Researcher: The target is a chemotaxis protein from Thermotogae: MYYRSKENGIFNFNLYSNYKAVGSRYIATRPTEQEDVVEELNSEDDAKLFEEFIWASLQRVRDYIDFKDFDSFCHGRR

The starting antibody Fv, numbered sequentially along each chain, is: VH: QVQLQESGPGLVKPSQTLSLTCSFSGFSLDFFLILIGWIRQPSGKGLEWLAYIDVDDEKFYNPSLKSRLTISKDTSKNQVSLKITSVTAADTAVYFCARALFLAFDYWGQGTLVTVSS VL: DIQMTQSTSSLSASVGDRVTITCRASQRINRHLAWYQQKPGKAVKLLIYYASSLQSGVPSRFSGSGSGTDYTLTISSLQQEDFATYFCQQHQNLPHTFGQGTKLEIK

Structure prediction before any mutation:
Amino acid sequence: MYYRSKENGIFNFNLYSNYKAVGSRYIATRPTEQEDVVEELNSEDDAKLFEEFIWASLQRVRDYIDFKDFDSFCHGRR
Amino acid sequence: QVQLQESGPGLVKPSQTLSLTCSFSGFSLDFFLILIGWIRQPSGKGLEWLAYIDVDDEKFYNPSLKSRLTISKDTSKNQVSLKITSVTAADTAVYFCARALFLAFDYWGQGTLVTVSS
Amino acid sequence: DIQMTQSTSSLSASVGDRVTITCRASQRINRHLAWYQQKPGKAVKLLIYYASSLQSGVPSRFSGSGSGTDYTLTISSLQQEDFATYFCQQHQNLPHTFGQGTKLEIK
Repeated sequence: MYYRSKENGIFNFNLYSNYKAVGSRYIATRPTEQEDVVEELNSEDDAKLFEEFIWASLQRVRDYIDFKDFDSFCHGRR
Repeated sequence: QVQLQESGPGLVKPSQTLSLTCSFSGFSLDFFLILIGWIRQPSGKGLEWLAYIDVDDEKFYNPSLKSRLTISKDTSKNQVSLKITSVTAADTAVYFCARALFLAFDYWGQGTLVTVSS
Repeated sequence: DIQMTQSTSSLSASVGDRVTITCRASQRINRHLAWYQQKPGKAVKLLIYYASSLQSGVPSRFSGSGSGTDYTLTISSLQQEDFATYFCQQHQNLPHTFGQGTKLEIK
């Protein structure tokens, strides 16, 4: 699955060994142990919600998701 | 305000098909991480998830009942329907529809009782 | 299937008490767990998602914690309106399964 970050480009999630929320950030870890920041969220609570968004998306038949899918839900579709 | 409401037959005879409809308002089924799901609760017992459906018609069924379940939607009417074939007394329960967001059920209907009896 | 076990089916407490309700998964669920409140004649209410995140509009006296297989819901100071049945639910694997519930009753 590919993910388009707000400012950090496009990530191929098949190339990472681990993903987690750490503080206000969502971090992807390469097999080499190098960490990439996938997203910087506005709060720790938003980063946890973002982690659930990714988890829920991974259970779906989709090749591509976008920060706009998350942002529109959280900020524009109340 | 997000609202969901179940509609069902109340009473169904054994071996018949149980048909349920969920009508919802206050949101649109237009985001792939919003699911409409069905959950049931037999009297004095726990909750059992039955099925999900999304905007793209992706469907998920509880494997223990999958052969008897059909979930469908009518987006023009903001409705989701569930059918359960070949019902028995074990299908007697309160049936809930609920919205799942990121796989947690954040809004529920009040439930509708369905009794399977001769 | 992941079995969710709430070891206590009924719990008695008084207004003002600190109450803890536990939920155990048959395998690791990586914090993919929600807590719900059910009252007779009312719609079920989501309290906690992702093990510890408070749903909007839920009072701050509710909190969730846990990891791996063991999770807890805590009410820091019990109010009259908190007498209800509480369910946990996992969404790690399909089918998404619920605990059998814990009924919180007036002592």

Modeller: All structures and binding effects here are computed predictions, and none is a laboratory measurement.

Researcher: Light-chain Q92 rests against target W55. Does the Q92Y variant retain, exceed or fall short of the starting design's binding?

Modeller: It is predicted to retain it. Y92 still meets W55 and gains a backbone hydrogen bond to it, perhaps offsetting lost bonds from light-chain H91 to W55 and light-chain H32 to target E52. The start remains the working design.

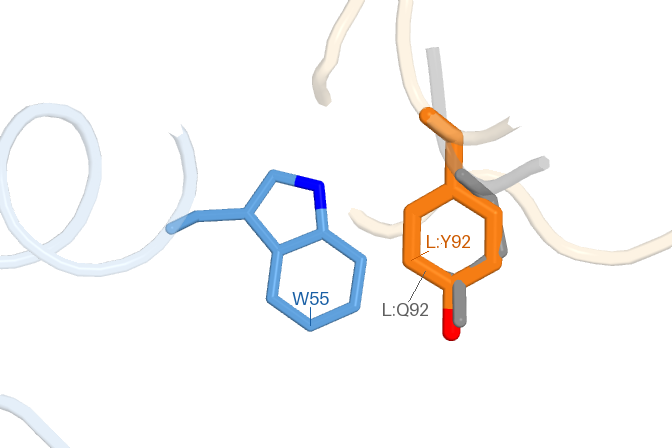
Light-chain Q92Y beside target W55, with the old side chain gray, the new one orange and target residues blue. In every panel, a dashed line is a polar contact in that particular model; a bond that most other predictions lack is treated as absent in the text.

Researcher: Light-chain H32 hydrogen-bonds to target E52 and touches W55. Does H32W retain less affinity than the working design?

Modeller: Yes, it is predicted to retain less. No reliable binding arrangement emerges, so crowding by the larger ring is only a guess.

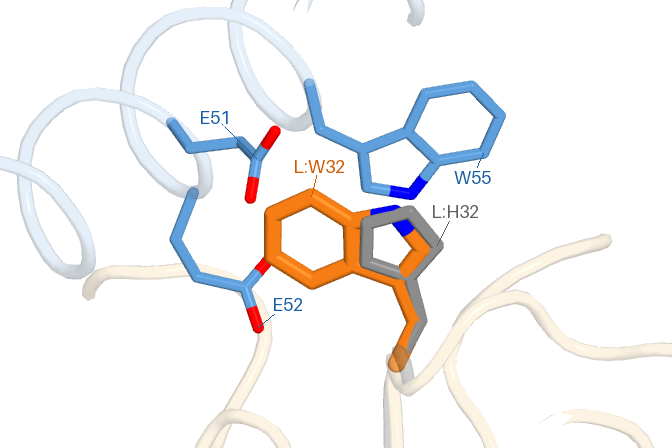
Light-chain H32W, laid onto the earlier design's pose, near target E51, E52 and W55.

Researcher: Heavy-chain D56 grazes target R62, and heavy-chain L103 lies against target A56. Would binding suffer with D56Q+L103M?

Modeller: No, it is expected to hold steady. Q56 brushes target V61 and R62, and M103 only skims target Q59. Heavy-chain R99 gains a hydrogen bond to the target's G76 backbone while light-chain Y50 and H91 lose contacts, possibly an even trade. Neither swap is kept.

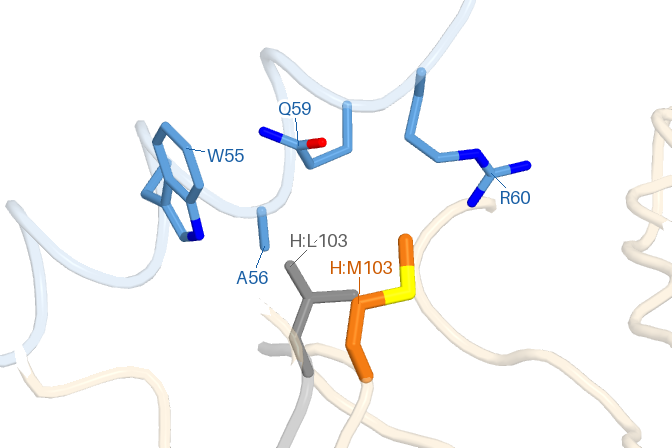
Heavy-chain L103M near target W55, A56, Q59 and R60.

Researcher: Heavy-chain F32 nestles among target S57, R60, R62, I65 and D69, with a backbone hydrogen bond to R60. Where does F32Y land relative to the working design?

Modeller: On par in the predictions, so F32 stays. Tyrosine hydrogen-bonds to S57 but loses I65. Keeping the aromatic ring probably preserves most of the fit.

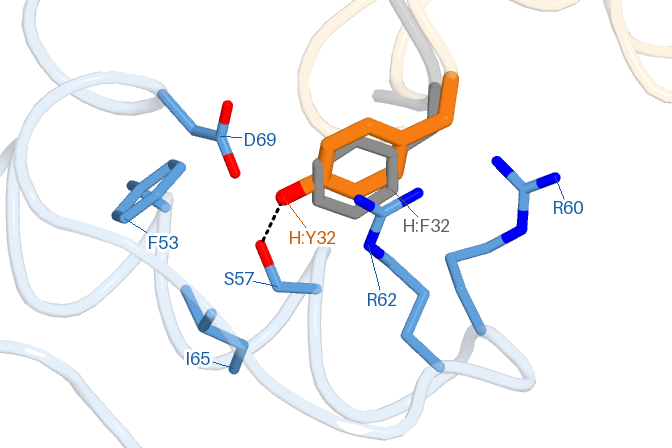
Heavy-chain F32Y among target F53, S57, R60, R62, I65 and D69.

Researcher: Light-chain H32 meets target E52 and W55, while light-chain H96 grazes target Q59. Does H32F+H96Y match, exceed or fall short of the working design's binding?

Modeller: It is predicted to fall short, with no dependable pose. Phenylalanine cannot make histidine's hydrogen bond, but either swap could be responsible.

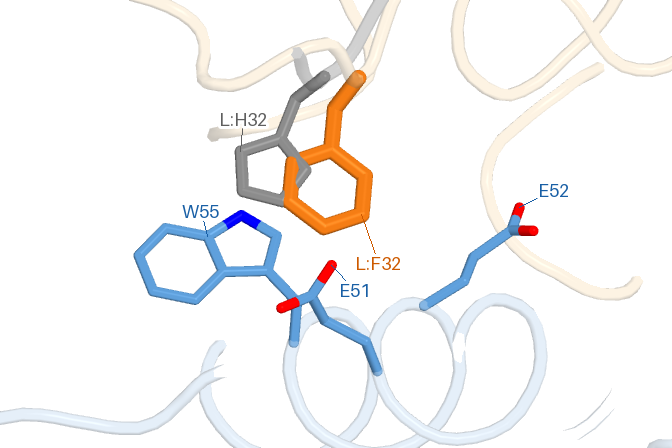
Light-chain H32F near target E51, E52 and W55.

Researcher: Heavy-chain F102, in CDR-H3, contacts target L49, E52, F53, A56 and F73. Does F102I retain less affinity?

Modeller: No, modelled affinity is about the same. Isoleucine keeps E52, A56 and F73, and other binder residues gain contacts with target G76 and R77. The ring seems dispensable, though the working design is unchanged.

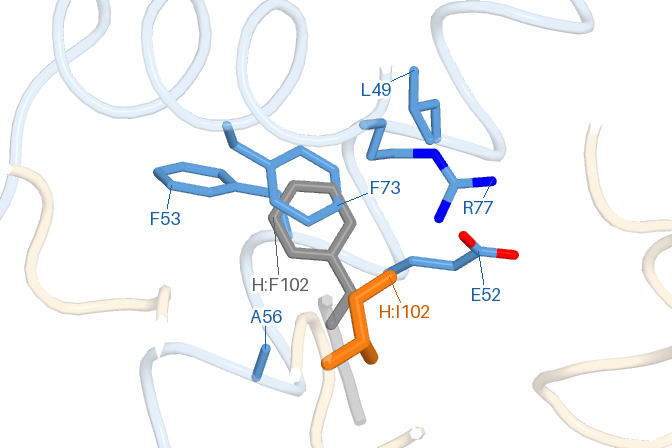
Heavy-chain F102I among target L49, E52, F53, A56, F73 and R77.

Researcher: Heavy-chain F32 sits among target residues including R60 and I65, and heavy-chain L101 leans on target F73. Would binding suffer with F32A+L101G?

Modeller: Yes, predicted binding suffers badly. There is no trustworthy pose to inspect. Both swaps remove hydrophobic surface and glycine may loosen CDR-H3, but their effects cannot be separated.

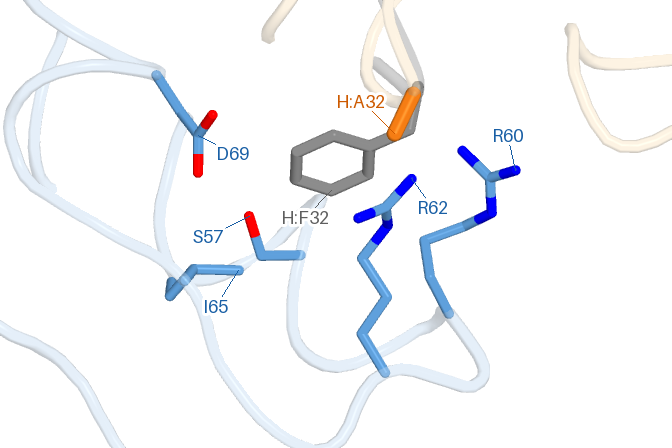
Heavy-chain F32A, laid onto the earlier design's pose, among target S57, R60, R62, I65 and D69.

Researcher: Light-chain R31 has no consistent target contact, and light-chain S52 just reaches target K48. Where does R31K+S52M land?

Modeller: It is computed to be level with the working design and is not kept. Neither new side chain steadily engages the target, which probably explains it.

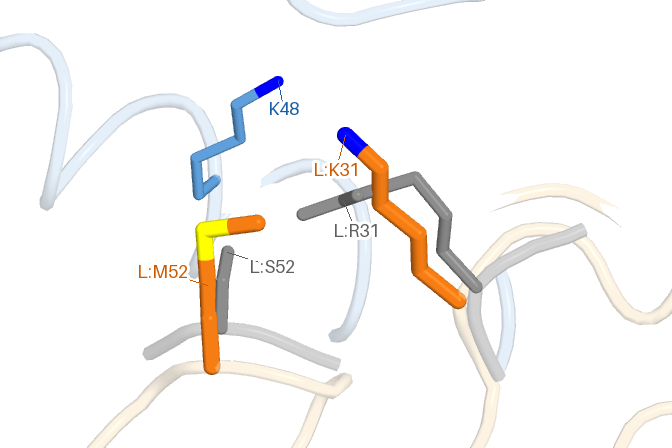
Light-chain R31K+S52M with target K48.

Researcher: Heavy-chain L103 rests on target A56. Does L103F retain, exceed or fall short of the working design's binding?

Modeller: It is predicted to exceed it and becomes the working design. F103 only brushes target Q59, and heavy-chain L101 gains target G76, while some contacts with target K48, L49 and F53 disappear. These changes do not clearly explain the gain.

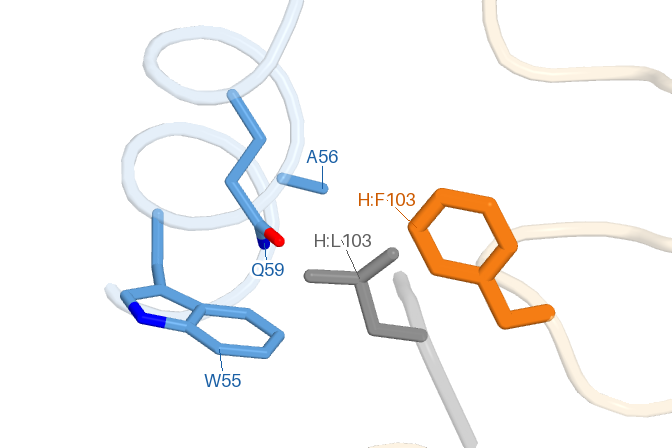
Heavy-chain L103F near target W55, A56 and Q59.

Researcher: Heavy-chain F102 now touches target E52, A56 and F73, and light-chain H91 has no stable contact. Does heavy-chain F102A + light-chain H91V retain less affinity?

Modeller: No, it is predicted to hold more, and both swaps carry forward. A102 keeps E52 and F73, and V91 grazes target W55. Light-chain Y50 gains a hydrogen bond to target E51, and light-chain Y49 meets E52, which loses its bond to light-chain H32. Smaller side chains may let the light chain settle against this helix, but neither swap can be credited alone.

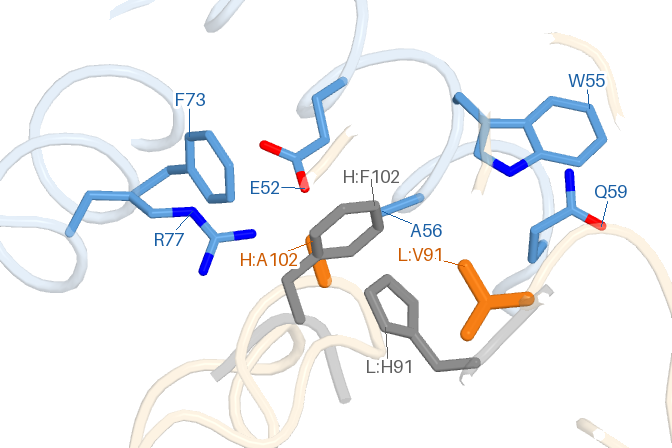
Heavy-chain F102A + light-chain H91V near target E52, W55, A56, Q59, F73 and R77.

Researcher: Heavy-chain L33 contacts target F53, A56 and F73, while light-chain H32 now touches and hydrogen-bonds to target W55. Would binding suffer with L33V+H32Y?

Modeller: Yes, modelled binding drops sharply. The shorter V33 loses A56, and Y32 stays against W55 without the hydrogen bond. Either loss could matter.

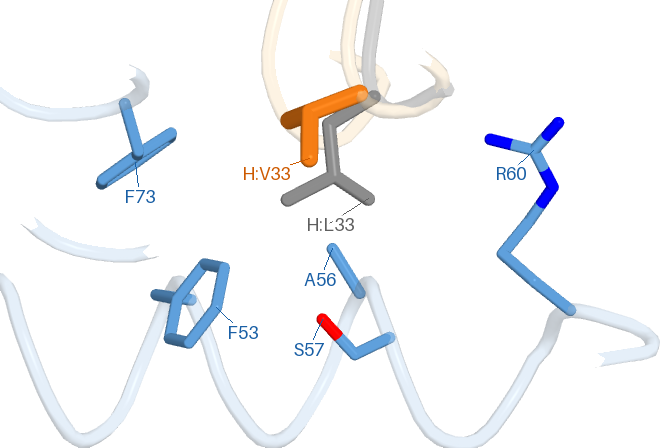
Heavy-chain L33V near target F53, A56, S57, R60 and F73.

Researcher: Heavy-chain A104 lightly touches target E52 and R77. Where does A104T land?

Modeller: Above the working design in the predictions, so it is adopted. T104 still only grazes those residues, while light-chain H32 loses its bond to target W55 and light-chain Y49 leaves E52. A small polar group may suit these charged neighbours, but the contacts show no clear cause.

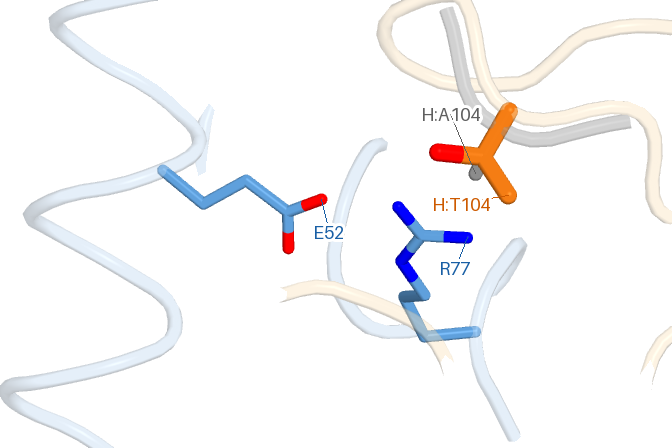
Heavy-chain A104T near target E52 and R77.

Researcher: Heavy-chain D54, in CDR-H2, forms a salt bridge with target R60. Does D54Y retain, exceed or fall short of the working design's binding?

Modeller: It is expected to fall short. Tyrosine touches R60 but cannot pair with its charge. Heavy-chain D56 shifts its salt bridge from target R62 to R60, and heavy-chain E58 lets go of target V61, suggesting that D54 helps organize this acidic loop.

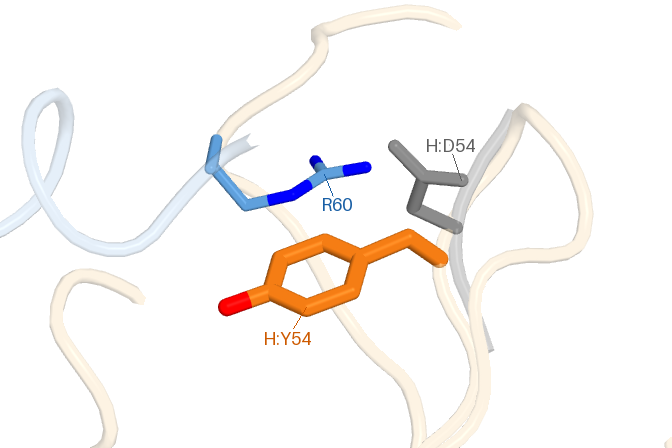
Heavy-chain D54Y beside target R60.

Researcher: Heavy-chain L35 makes only glancing contact with target R60. Does L35M retain less affinity?

Modeller: Yes, far less by prediction. M35 has no lasting target contact. Heavy-chain F31 leaves target D69, S72 and F73 for G76, and heavy-chain F32 picks up target F53 and S72. Leucine may therefore support the placement of CDR-H1.

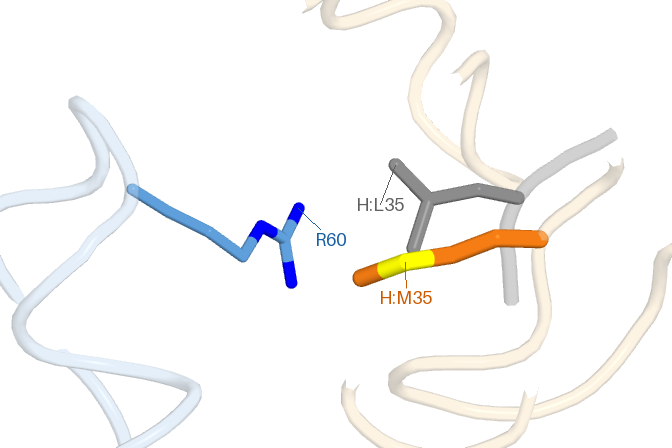
Heavy-chain L35M near target R60.

Researcher: Heavy-chain T104 skims target E52 and R77. Would binding suffer with T104F?

Modeller: No, it is predicted to hold steady, and T104 stays. Phenylalanine skims the same residues, while some packing elsewhere on target L49, E51 and E52 is lost. That argues against polarity explaining threonine's benefit; being larger than alanine may matter more.

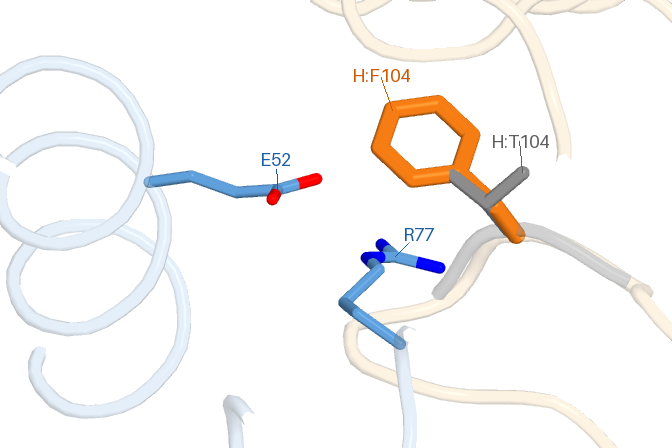
Heavy-chain T104F near target E52 and R77.

Researcher: Heavy-chain F32 still contacts target S57, R60, R62, I65 and D69. Where does F32N land?

Modeller: Far below the working design in predicted binding. Asparagine keeps the backbone bond to R60 and hydrogen-bonds to R62, but loses S57, I65 and D69. The polar contact apparently cannot replace the ring's broad packing.

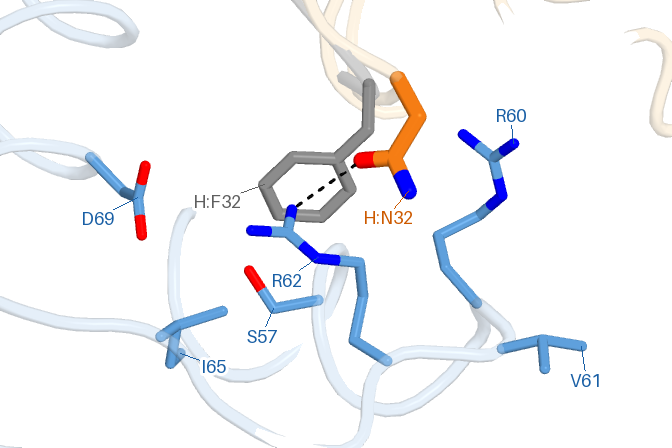
Heavy-chain F32N among target S57, R60, V61, R62, I65 and D69.

Researcher: Heavy-chain F60 lies against target R60. Does F60V match, exceed or fall short of the working design's binding?

Modeller: Computed binding falls short. Valine scarcely reaches R60, and heavy-chain E58 loses its packing there and its bond to the target's V61 backbone. An aromatic face probably suits arginine's flat, charged end better than a short branched group does.

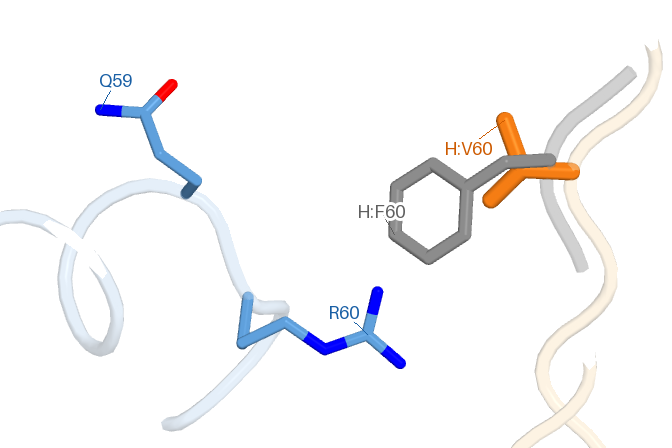
Heavy-chain F60V near target Q59 and R60.

Researcher: The neighbours of heavy-chain F32 include target R60, R62 and D69. Does F32D retain less affinity?

Modeller: Yes, it is predicted to retain much less. Aspartate forms a salt bridge with R62 and keeps the backbone bond to R60, but gives up packing on target S57, R60, I65 and D69. As with asparagine, filling this site seems to matter more than adding a polar partner.

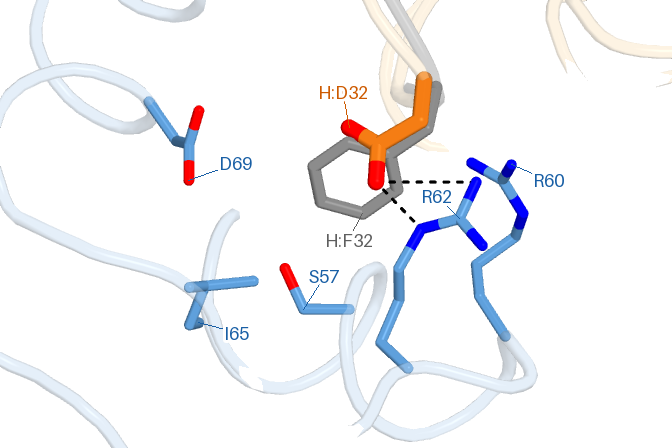
Heavy-chain F32D among target S57, R60, R62, I65 and D69.

Researcher: Which design comes out best overall?

Modeller: The one carrying heavy-chain F102A+L103F+A104T and light-chain H91V. It has a confidently modelled interface and is predicted to bind far better than the start: VH: QVQLQESGPGLVKPSQTLSLTCSFSGFSLDFFLILIGWIRQPSGKGLEWLAYIDVDDEKFYNPSLKSRLTISKDTSKNQVSLKITSVTAADTAVYFCARALAFTFDYWGQGTLVTVSS VL: DIQMTQSTSSLSASVGDRVTITCRASQRINRHLAWYQQKPGKAVKLLIYYASSLQSGVPSRFSGSGSGTDYTLTISSLQQEDFATYFCQQVQNLPHTFGQGTKLEIK

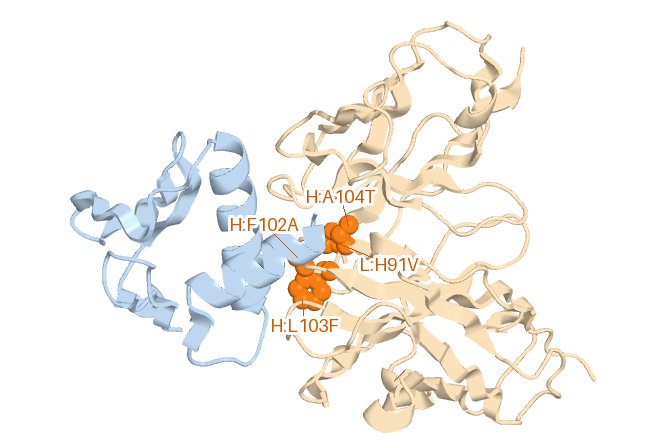
The final complex, with the target pale blue, the binder pale orange and side chains that differ from the start as orange spheres.

Researcher: What does this target want from a binder?

Modeller: The predictions favor an aromatic ring at heavy-chain 32, either phenylalanine or tyrosine, flanked by hydrophobic heavy-chain F31 and L33, which join heavy-chain L101 around target F73. They favor acidic heavy-chain D54 and aromatic F60 against target R60, with heavy-chain E58 and D56 adding salt bridges to target R60 and R62, respectively.

In CDR-H3 they prefer phenylalanine at 103 and threonine or phenylalanine at 104, along with alanine at 102 when paired with light-chain V91. Light-chain H32, Y49 and Y50 cover the target helix from K48 to W55.

They disfavor small polar residues at heavy-chain 32, and the heavy-chain swaps D54Y, F60V and L35M, even though L35 hardly meets the target. Every variant with a larger ring at light-chain 32 also fares worse, though only tryptophan appears as a single swap.